The target is antibiotic biosynthesis monooxygenase from a Caldilineaceae bacterium.

Target sequence: MTIMNRRVFHIQPGEMPKALELLNEVGPKINFPGPCRVYHTLTGEFDRIIIEYEFADLAAYEAFWEEWSTTHAAEFMPRWRTVSLPGGSNELFVKDIEL

Starting minibinder sequence: GVEVEEYKDVDGNKQYIFRKDGYQSHADILDLNDQNYLVLLNVYEEDDDDDDEYYYVDTILFRVKKEDKDKVLIFTEEEFLKYLDKVR

Folding the sequences together gives this model.
Amino acid sequence: MTIMNRRVFHIQPGEMPKALELLNEVGPKINFPGPCRVYHTLTGEFDRIIIEYEFADLAAYEAFWEEWSTTHAAEFMPRWRTVSLPGGSNELFVKDIEL
Amino acid sequence: GVEVEEYKDVDGNKQYIFRKDGYQSHADILDLNDQNYLVLLNVYEEDDDDDDEYYYVDTILFRVKKEDKDKVLIFTEEEFLKYLDKVR
């Protein structure tokens, strides 16, 4: 059961370039078990970053976030808070069909 | 202490909502494998204003053995309280 985790982050006005730069700096250090896609708002609600993570199953999902929590979060999150705002979302989906 | 609310989604899956000390959390119970559930606990914080606005703060993942399925509610409440102690 392929899983997609979508996280949405609110970014401080004017800080989108710095937020994306931070993700470009940190992303290569992360051991992603599947595809990871980063988007930012083109239209609609402004100043959002959307990150979509794919996992082969729930076990891979669990293992990734445990590694994140123990290896990366302490360094990354203080830096992320300098460009982000409270809120956003964290949702988990089943990937059913690929057309 | 902790206020607890239960409801089912359209597929019959149960979700629990916990409230305490200006925080709210939503627990989804997932079928991890033959031996365990994976509980996904999304934590929200109440806005400091007088509005009833909540915003996402964190996600906590933990396992519950399927042999302990009658205790899922109690174990999830304990994890929520542990989180609140850490952030306070």

All structures and outcomes described here are computed predictions, plausible but untested by experiment.

## Trial 1

How do L38I and L61F look for binding, compared with the starting design?

Result: Very poor; predicted binding deteriorates sharply. Binder Leu38 originally rests against target Tyr61 and Glu62, and binder Leu61 against target Tyr61 and Trp65. The variant has no reliable placement. Isoleucine's earlier branching or phenylalanine's bulk may fit this target helix badly.

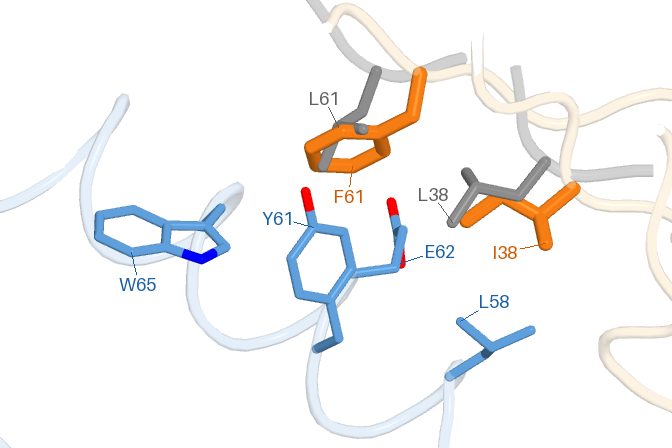
L61F and L38I, with old side chains gray, new ones orange, and target Leu58, Tyr61, Glu62 and Trp65 blue. The close-ups each come from a single predicted structure, whose polar contacts are dashed; a bond that most other predictions lack is treated as absent in the text.

## Trial 2

How would you characterise the effect of D31W, L32Y, L38Y and Y55E on binding?

Result: Unfavourable; modelled binding suffers greatly. Binder Asp31 grazes the target helix at Leu58, while Leu32 and Leu38 lie against that helix. Aromatic replacements may crowd it, and glutamate removes the ring that binder Tyr55 lays on target Pro86 and Gly87. No dependable complex emerges.

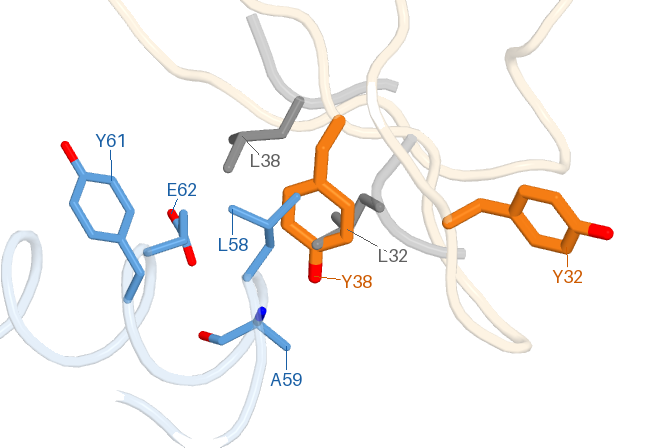
L38Y and L32Y beside target Leu58, Ala59, Tyr61 and Glu62.

## Trial 3

What is the net effect on binding when the current lead, still the starting design, receives L38K, Y56N, L61I and R63F?

Result: A large predicted loss. Lysine puts charge at a hydrophobic contact, asparagine removes the ring lying along target Gly88 to Asn90, and phenylalanine cannot reproduce binder Arg63's salt bridge with target Glu62. Any could contribute, and the new contacts are uncertain.

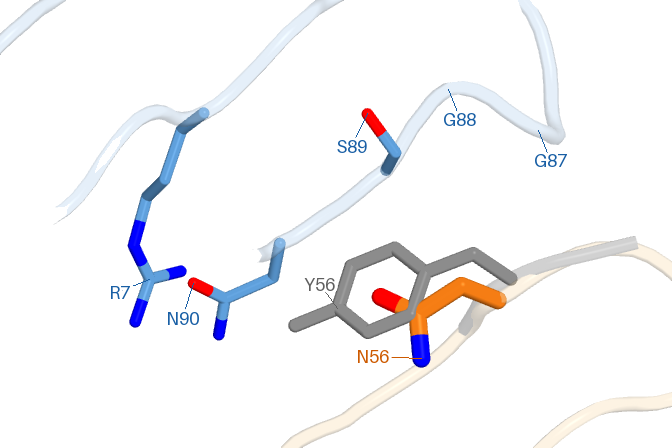
Y56N overlaid on the earlier pose, near target Arg7 and Gly87 to Asn90.

## Trial 4

Does the variant with L32F and Y55K bind less or more avidly than the current lead?

Result: Far less avidly, by prediction. Binder Leu32 covers target Leu58 and Ala59, while binder Tyr55 meets the target's Pro86 and Gly87 loop. The variant finds no convincing position, perhaps because of added bulk at the helix or charge at the loop.

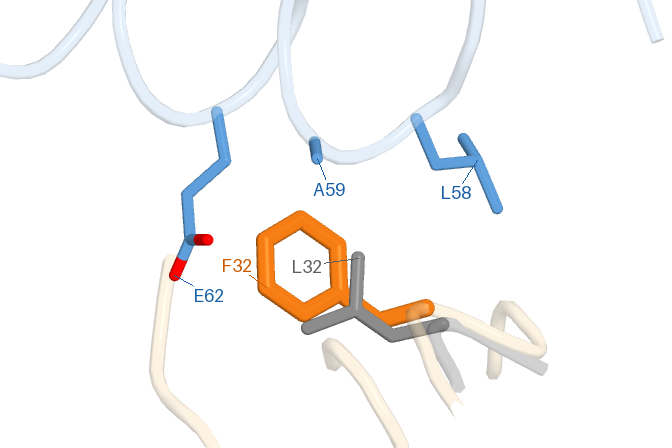
L32F overlaid on the earlier pose, beside target Leu58, Ala59 and Glu62.

## Trial 5

In terms of binding, is L38M with R63L an improvement or a regression over the current lead?

Result: A large predicted regression. Both original side chains touch target Glu62. Methionine is hydrophobic but more flexible than leucine, and leucine at binder position 63 cannot pair with a negative charge. Losing the salt bridge is a plausible cause, though the variant's arrangement is unresolved.

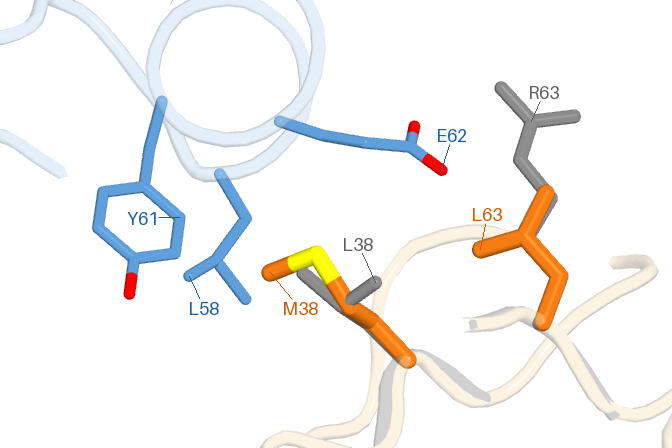
L38M and R63L overlaid on the earlier pose, with target Leu58, Tyr61 and Glu62.

## Trial 6

How do K20A, D28Q, Y56F and V87I look for binding?

Result: Very poor; computed binding falls steeply. Of these binder residues, only Tyr56 steadily touches the target, lying along Gly88 to Asn90 and hydrogen-bonding to Asn90 and, backbone to backbone, Gly87. Phenylalanine lacks its hydroxyl, but the other substitutions might disturb the binder itself. Without a trustworthy complex, the cause stays open.

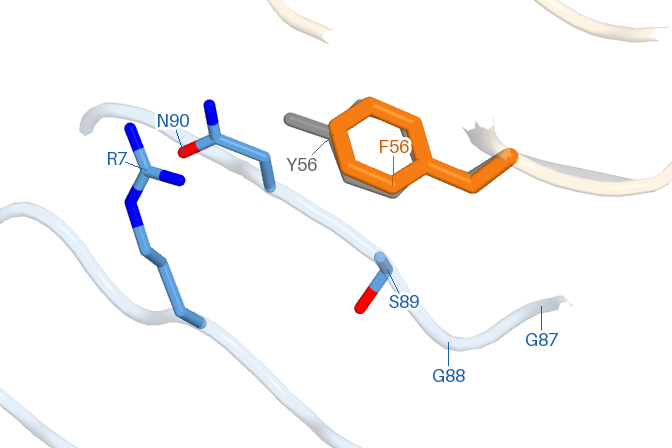
Y56F overlaid on the earlier pose, near target Arg7 and Gly87 to Asn90.

## Trial 7

How would you characterise the effect of Y56F with R63V?

Result: Unfavourable; predicted binding suffers badly. Binder position 56 keeps its ring but loses its hydroxyl, while short, neutral valine gives up Arg63's salt bridge to target Glu62. The variant cannot be placed reliably. The echo of trial 5 suggests that the arginine matters, without isolating it.

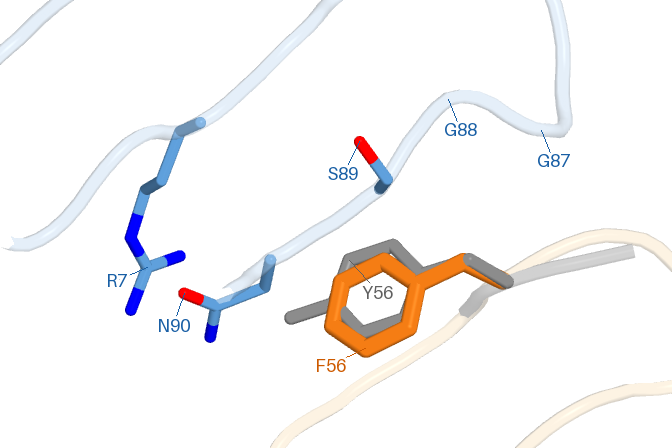
Y56F superimposed on the earlier pose, alongside target Arg7 and Gly87 to Asn90.

## Trial 8

What is the net effect on binding of giving the current lead L40Y and L61I?

Result: A net loss in modelled binding. Binder Leu40 touches target Tyr61; tyrosine keeps that contact, reaches target Leu92 and hydrogen-bonds to target Asn90. However, binder Ile61 retains target Tyr61 without Trp65, and binder Leu38 loses target Tyr61 and Glu62. The lost helix packing seems to outweigh the additions.

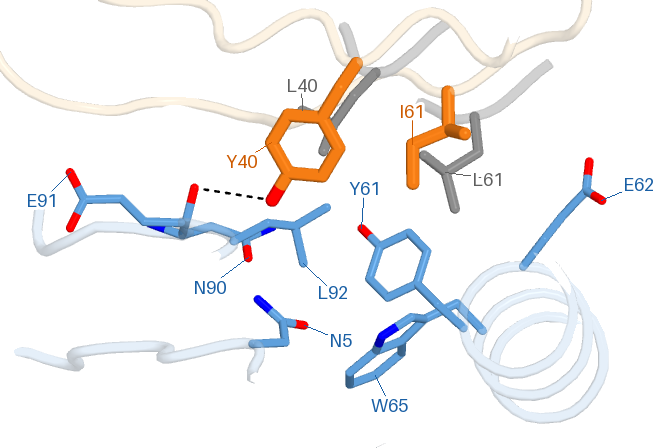
L40Y and L61I among target residues including Tyr61, Trp65, Asn90 and Leu92.

## Trial 9

Does the variant with L38F, Y56E, L61V and R63E bind less or more avidly than the current lead?

Result: It is expected to bind far less avidly. The binder shifts: its Phe38 takes over target Leu58 and Ala59 as its Leu30 and Leu32 lose contact, and its Val61 meets target Leu58, Tyr61 and Glu62. Binder Glu56 pairs its backbone with target Asn90 instead of Gly87. Binder Glu63 sits near target Glu62, probably turning attraction into repulsion. New contacts, including a salt bridge from binder Asp58 to target Arg7, apparently cannot compensate.

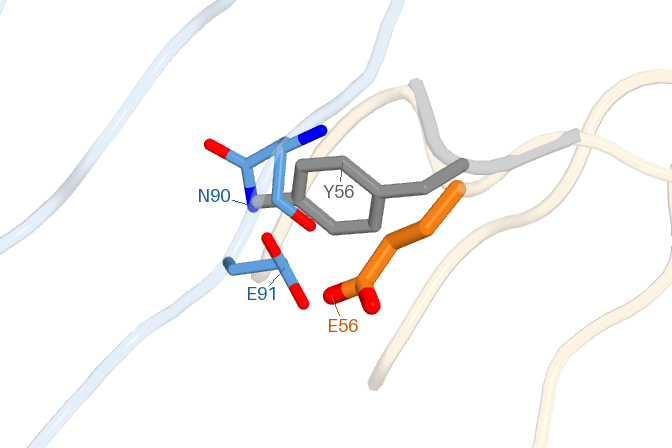
Y56E near target Asn90 and Glu91, with the old binder overlaid on the new pose.

## Trial 10

For binding, is K8I with L40N an improvement or a regression over the current lead?

Result: A predicted improvement, and both substitutions carry forward. Binder Asn40 replaces leucine's hydrophobic contact with a hydrogen bond to target Tyr61, whose hydroxyl can suit a small amide. Binder Tyr56 meanwhile loses its hydrogen bonds to target Gly87 and Asn90, so these appear dispensable. Binder position 8 has no steady target contact either way, making Asn40 the likelier, though unproven, contributor.

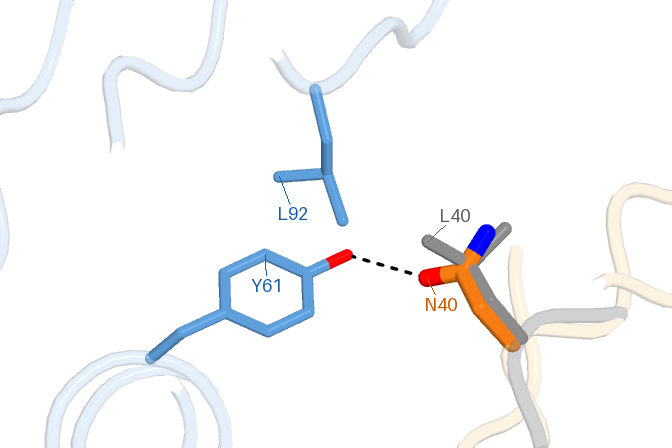
L40N beside target Tyr61 and Leu92.

## Trial 11

How do L38Q and Y55S look for binding when added to the current lead?

Result: Very poor; expected binding deteriorates markedly. Glutamine makes binder Leu38's contact with target Tyr61 and Glu62 polar, and serine removes the ring resting on target Gly87. No clear bound arrangement remains, possibly because both sites surrender nonpolar surface.

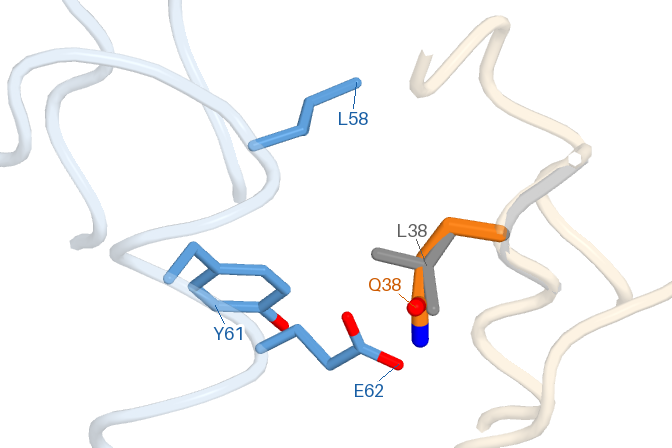
L38Q overlaid on the earlier pose, with target Leu58, Tyr61 and Glu62.

## Trial 12

How would you characterise the effect of L61Q with R63A?

Result: Strongly unfavourable for predicted binding. Glutamine brings a polar amide where binder Leu61 meets the rings of target Tyr61 and Trp65, and alanine removes the charge partner of target Glu62. Either could explain why the variant lacks a credible docking position.

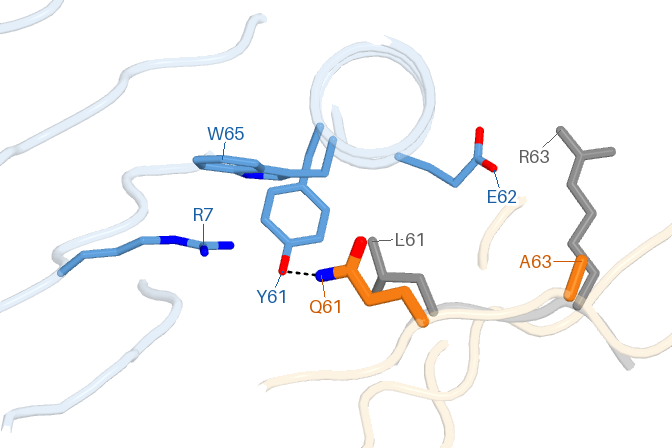
L61Q and R63A near target Arg7, Tyr61, Glu62 and Trp65.

## Trial 13

What is the net effect on binding when the current lead receives F18L, E45K, Y55L and Y56F?

Result: A net gain in computed binding, and all four carry forward. Binder Leu55 still touches target Gly87, and binder Phe56 still lies along target Gly88 to Asn90. Glycines leave the backbone accessible, which may suit these nonpolar side chains. Binder positions 18 and 45 make no steady target contact before or after, so the contacts do not explain the gain. Y56F, also present in trials 6 and 7, is evidently acceptable in this setting.

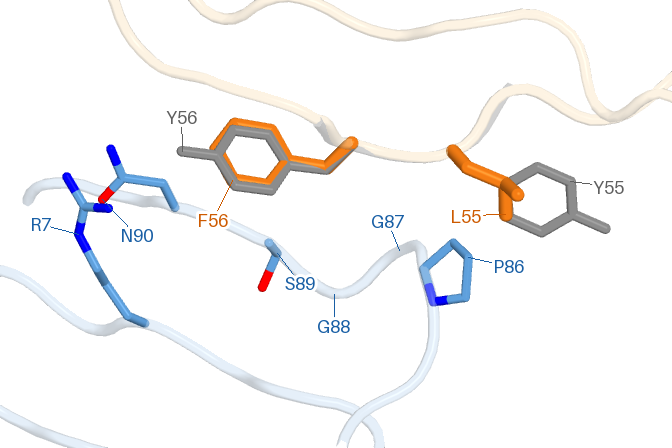
Y56F and Y55L beside target Arg7 and Pro86 to Asn90.

## Trial 14

Does the variant with D31K, N40Y, F56W and L61I bind less or more avidly than the current lead?

Result: Much less avidly, as modelled. Tyrosine replaces the amide that hydrogen-bonds to target Tyr61, and isoleucine reshapes another contact with that residue, recreating trial 8's pairing. Tryptophan may crowd the target loop, while lysine reverses a charge near target Leu58. The new geometry is too uncertain to separate these effects.

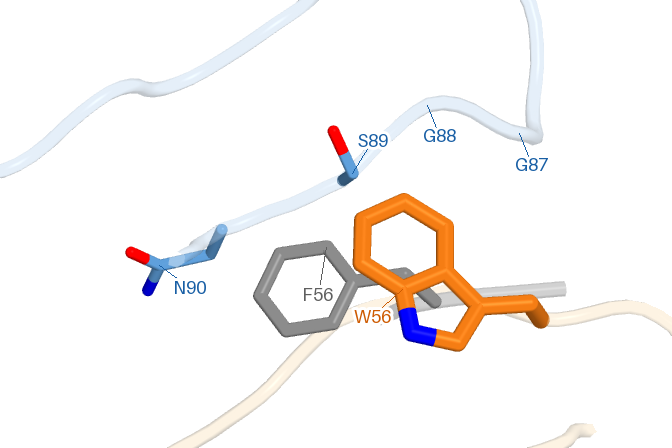
F56W near target Gly87, Gly88, Ser89 and Asn90.

## Trial 15

In binding terms, are D31G, L38E, L55Y and F56H an improvement or a regression over the current lead?

Result: A severe predicted regression. Glutamate replaces binder Leu38 beside target Glu62, inviting repulsion, and histidine offers target Gly88 to Asn90 a smaller, more polar ring. Glycine may loosen the binder's strand, while tyrosine restores the original residue 55. With no settled complex, these remain inferences.

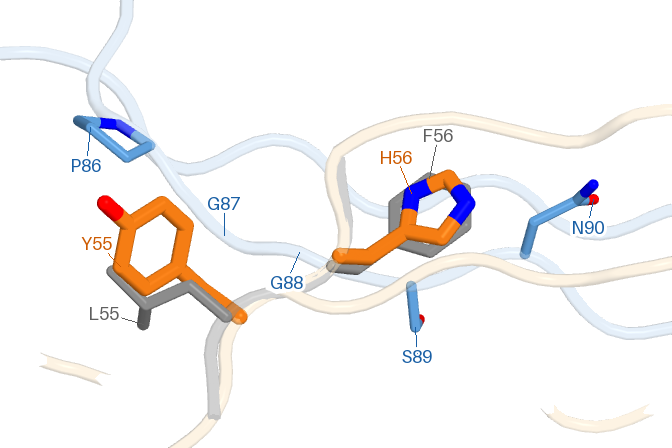
F56H and L55Y overlaid on the earlier pose, along target Pro86 to Asn90.

## Trial 16

How do D11N and Q35K look for binding?

Result: Unremarkable, with predicted binding about the same, so neither is kept. Both positions sit in binder loops without steady target contact before or after, which may explain why the more positive charge matters little.

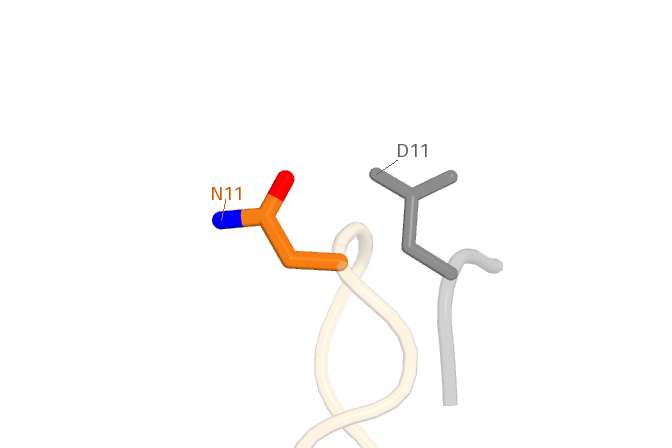
D11N, with no target residue close enough to be drawn.

## What the target wants

The best design comes from trial 13. It carries K8I, F18L, L40N, E45K, Y55L and Y56F, and is predicted to bind far better than the start, through a confidently modelled interface.

Final sequence: GVEVEEYIDVDGNKQYILRKDGYQSHADILDLNDQNYLVNLNVYKEDDDDDDEYLFVDTILFRVKKEDKDKVLIFTEEEFLKYLDKVR

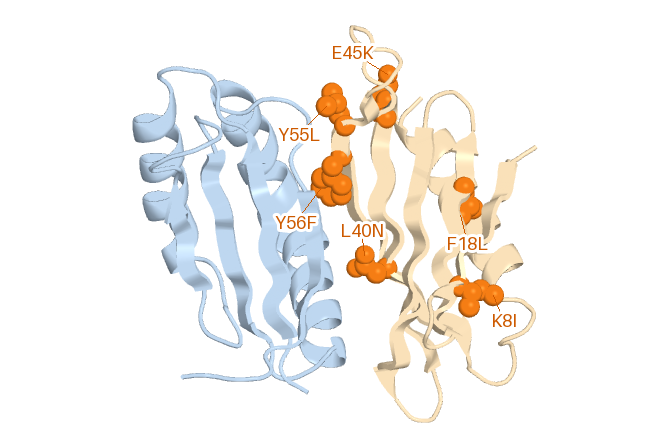
The final complex, with the target pale blue, the binder pale orange and side chains that differ from the start as orange spheres.

The predictions favor leucines at binder positions 30, 32, 38 and 61, covering target Leu58, Ala59, Tyr61 and Glu62. Polar partners complete this helix contact: binder Asn40 hydrogen-bonds to target Tyr61, and binder Arg63 forms a salt bridge with target Glu62. Along target Gly87 to Asn90, they favor leucine or tyrosine at binder position 55 and phenylalanine or tyrosine at 56. Binder Asn42 and Thr59 hydrogen-bond to target Asn90, though they, like Leu30, are never varied.

The predictions argue against aromatic bulk at binder positions 32, 38 and 40, polar or charged residues at 38, 55 and 56, and replacing Leu61 or Arg63. Even conservative replacements of Leu38 appear only in much poorer variants. Because every trial combines substitutions, these are recurring patterns, and no single substitution's effect is established.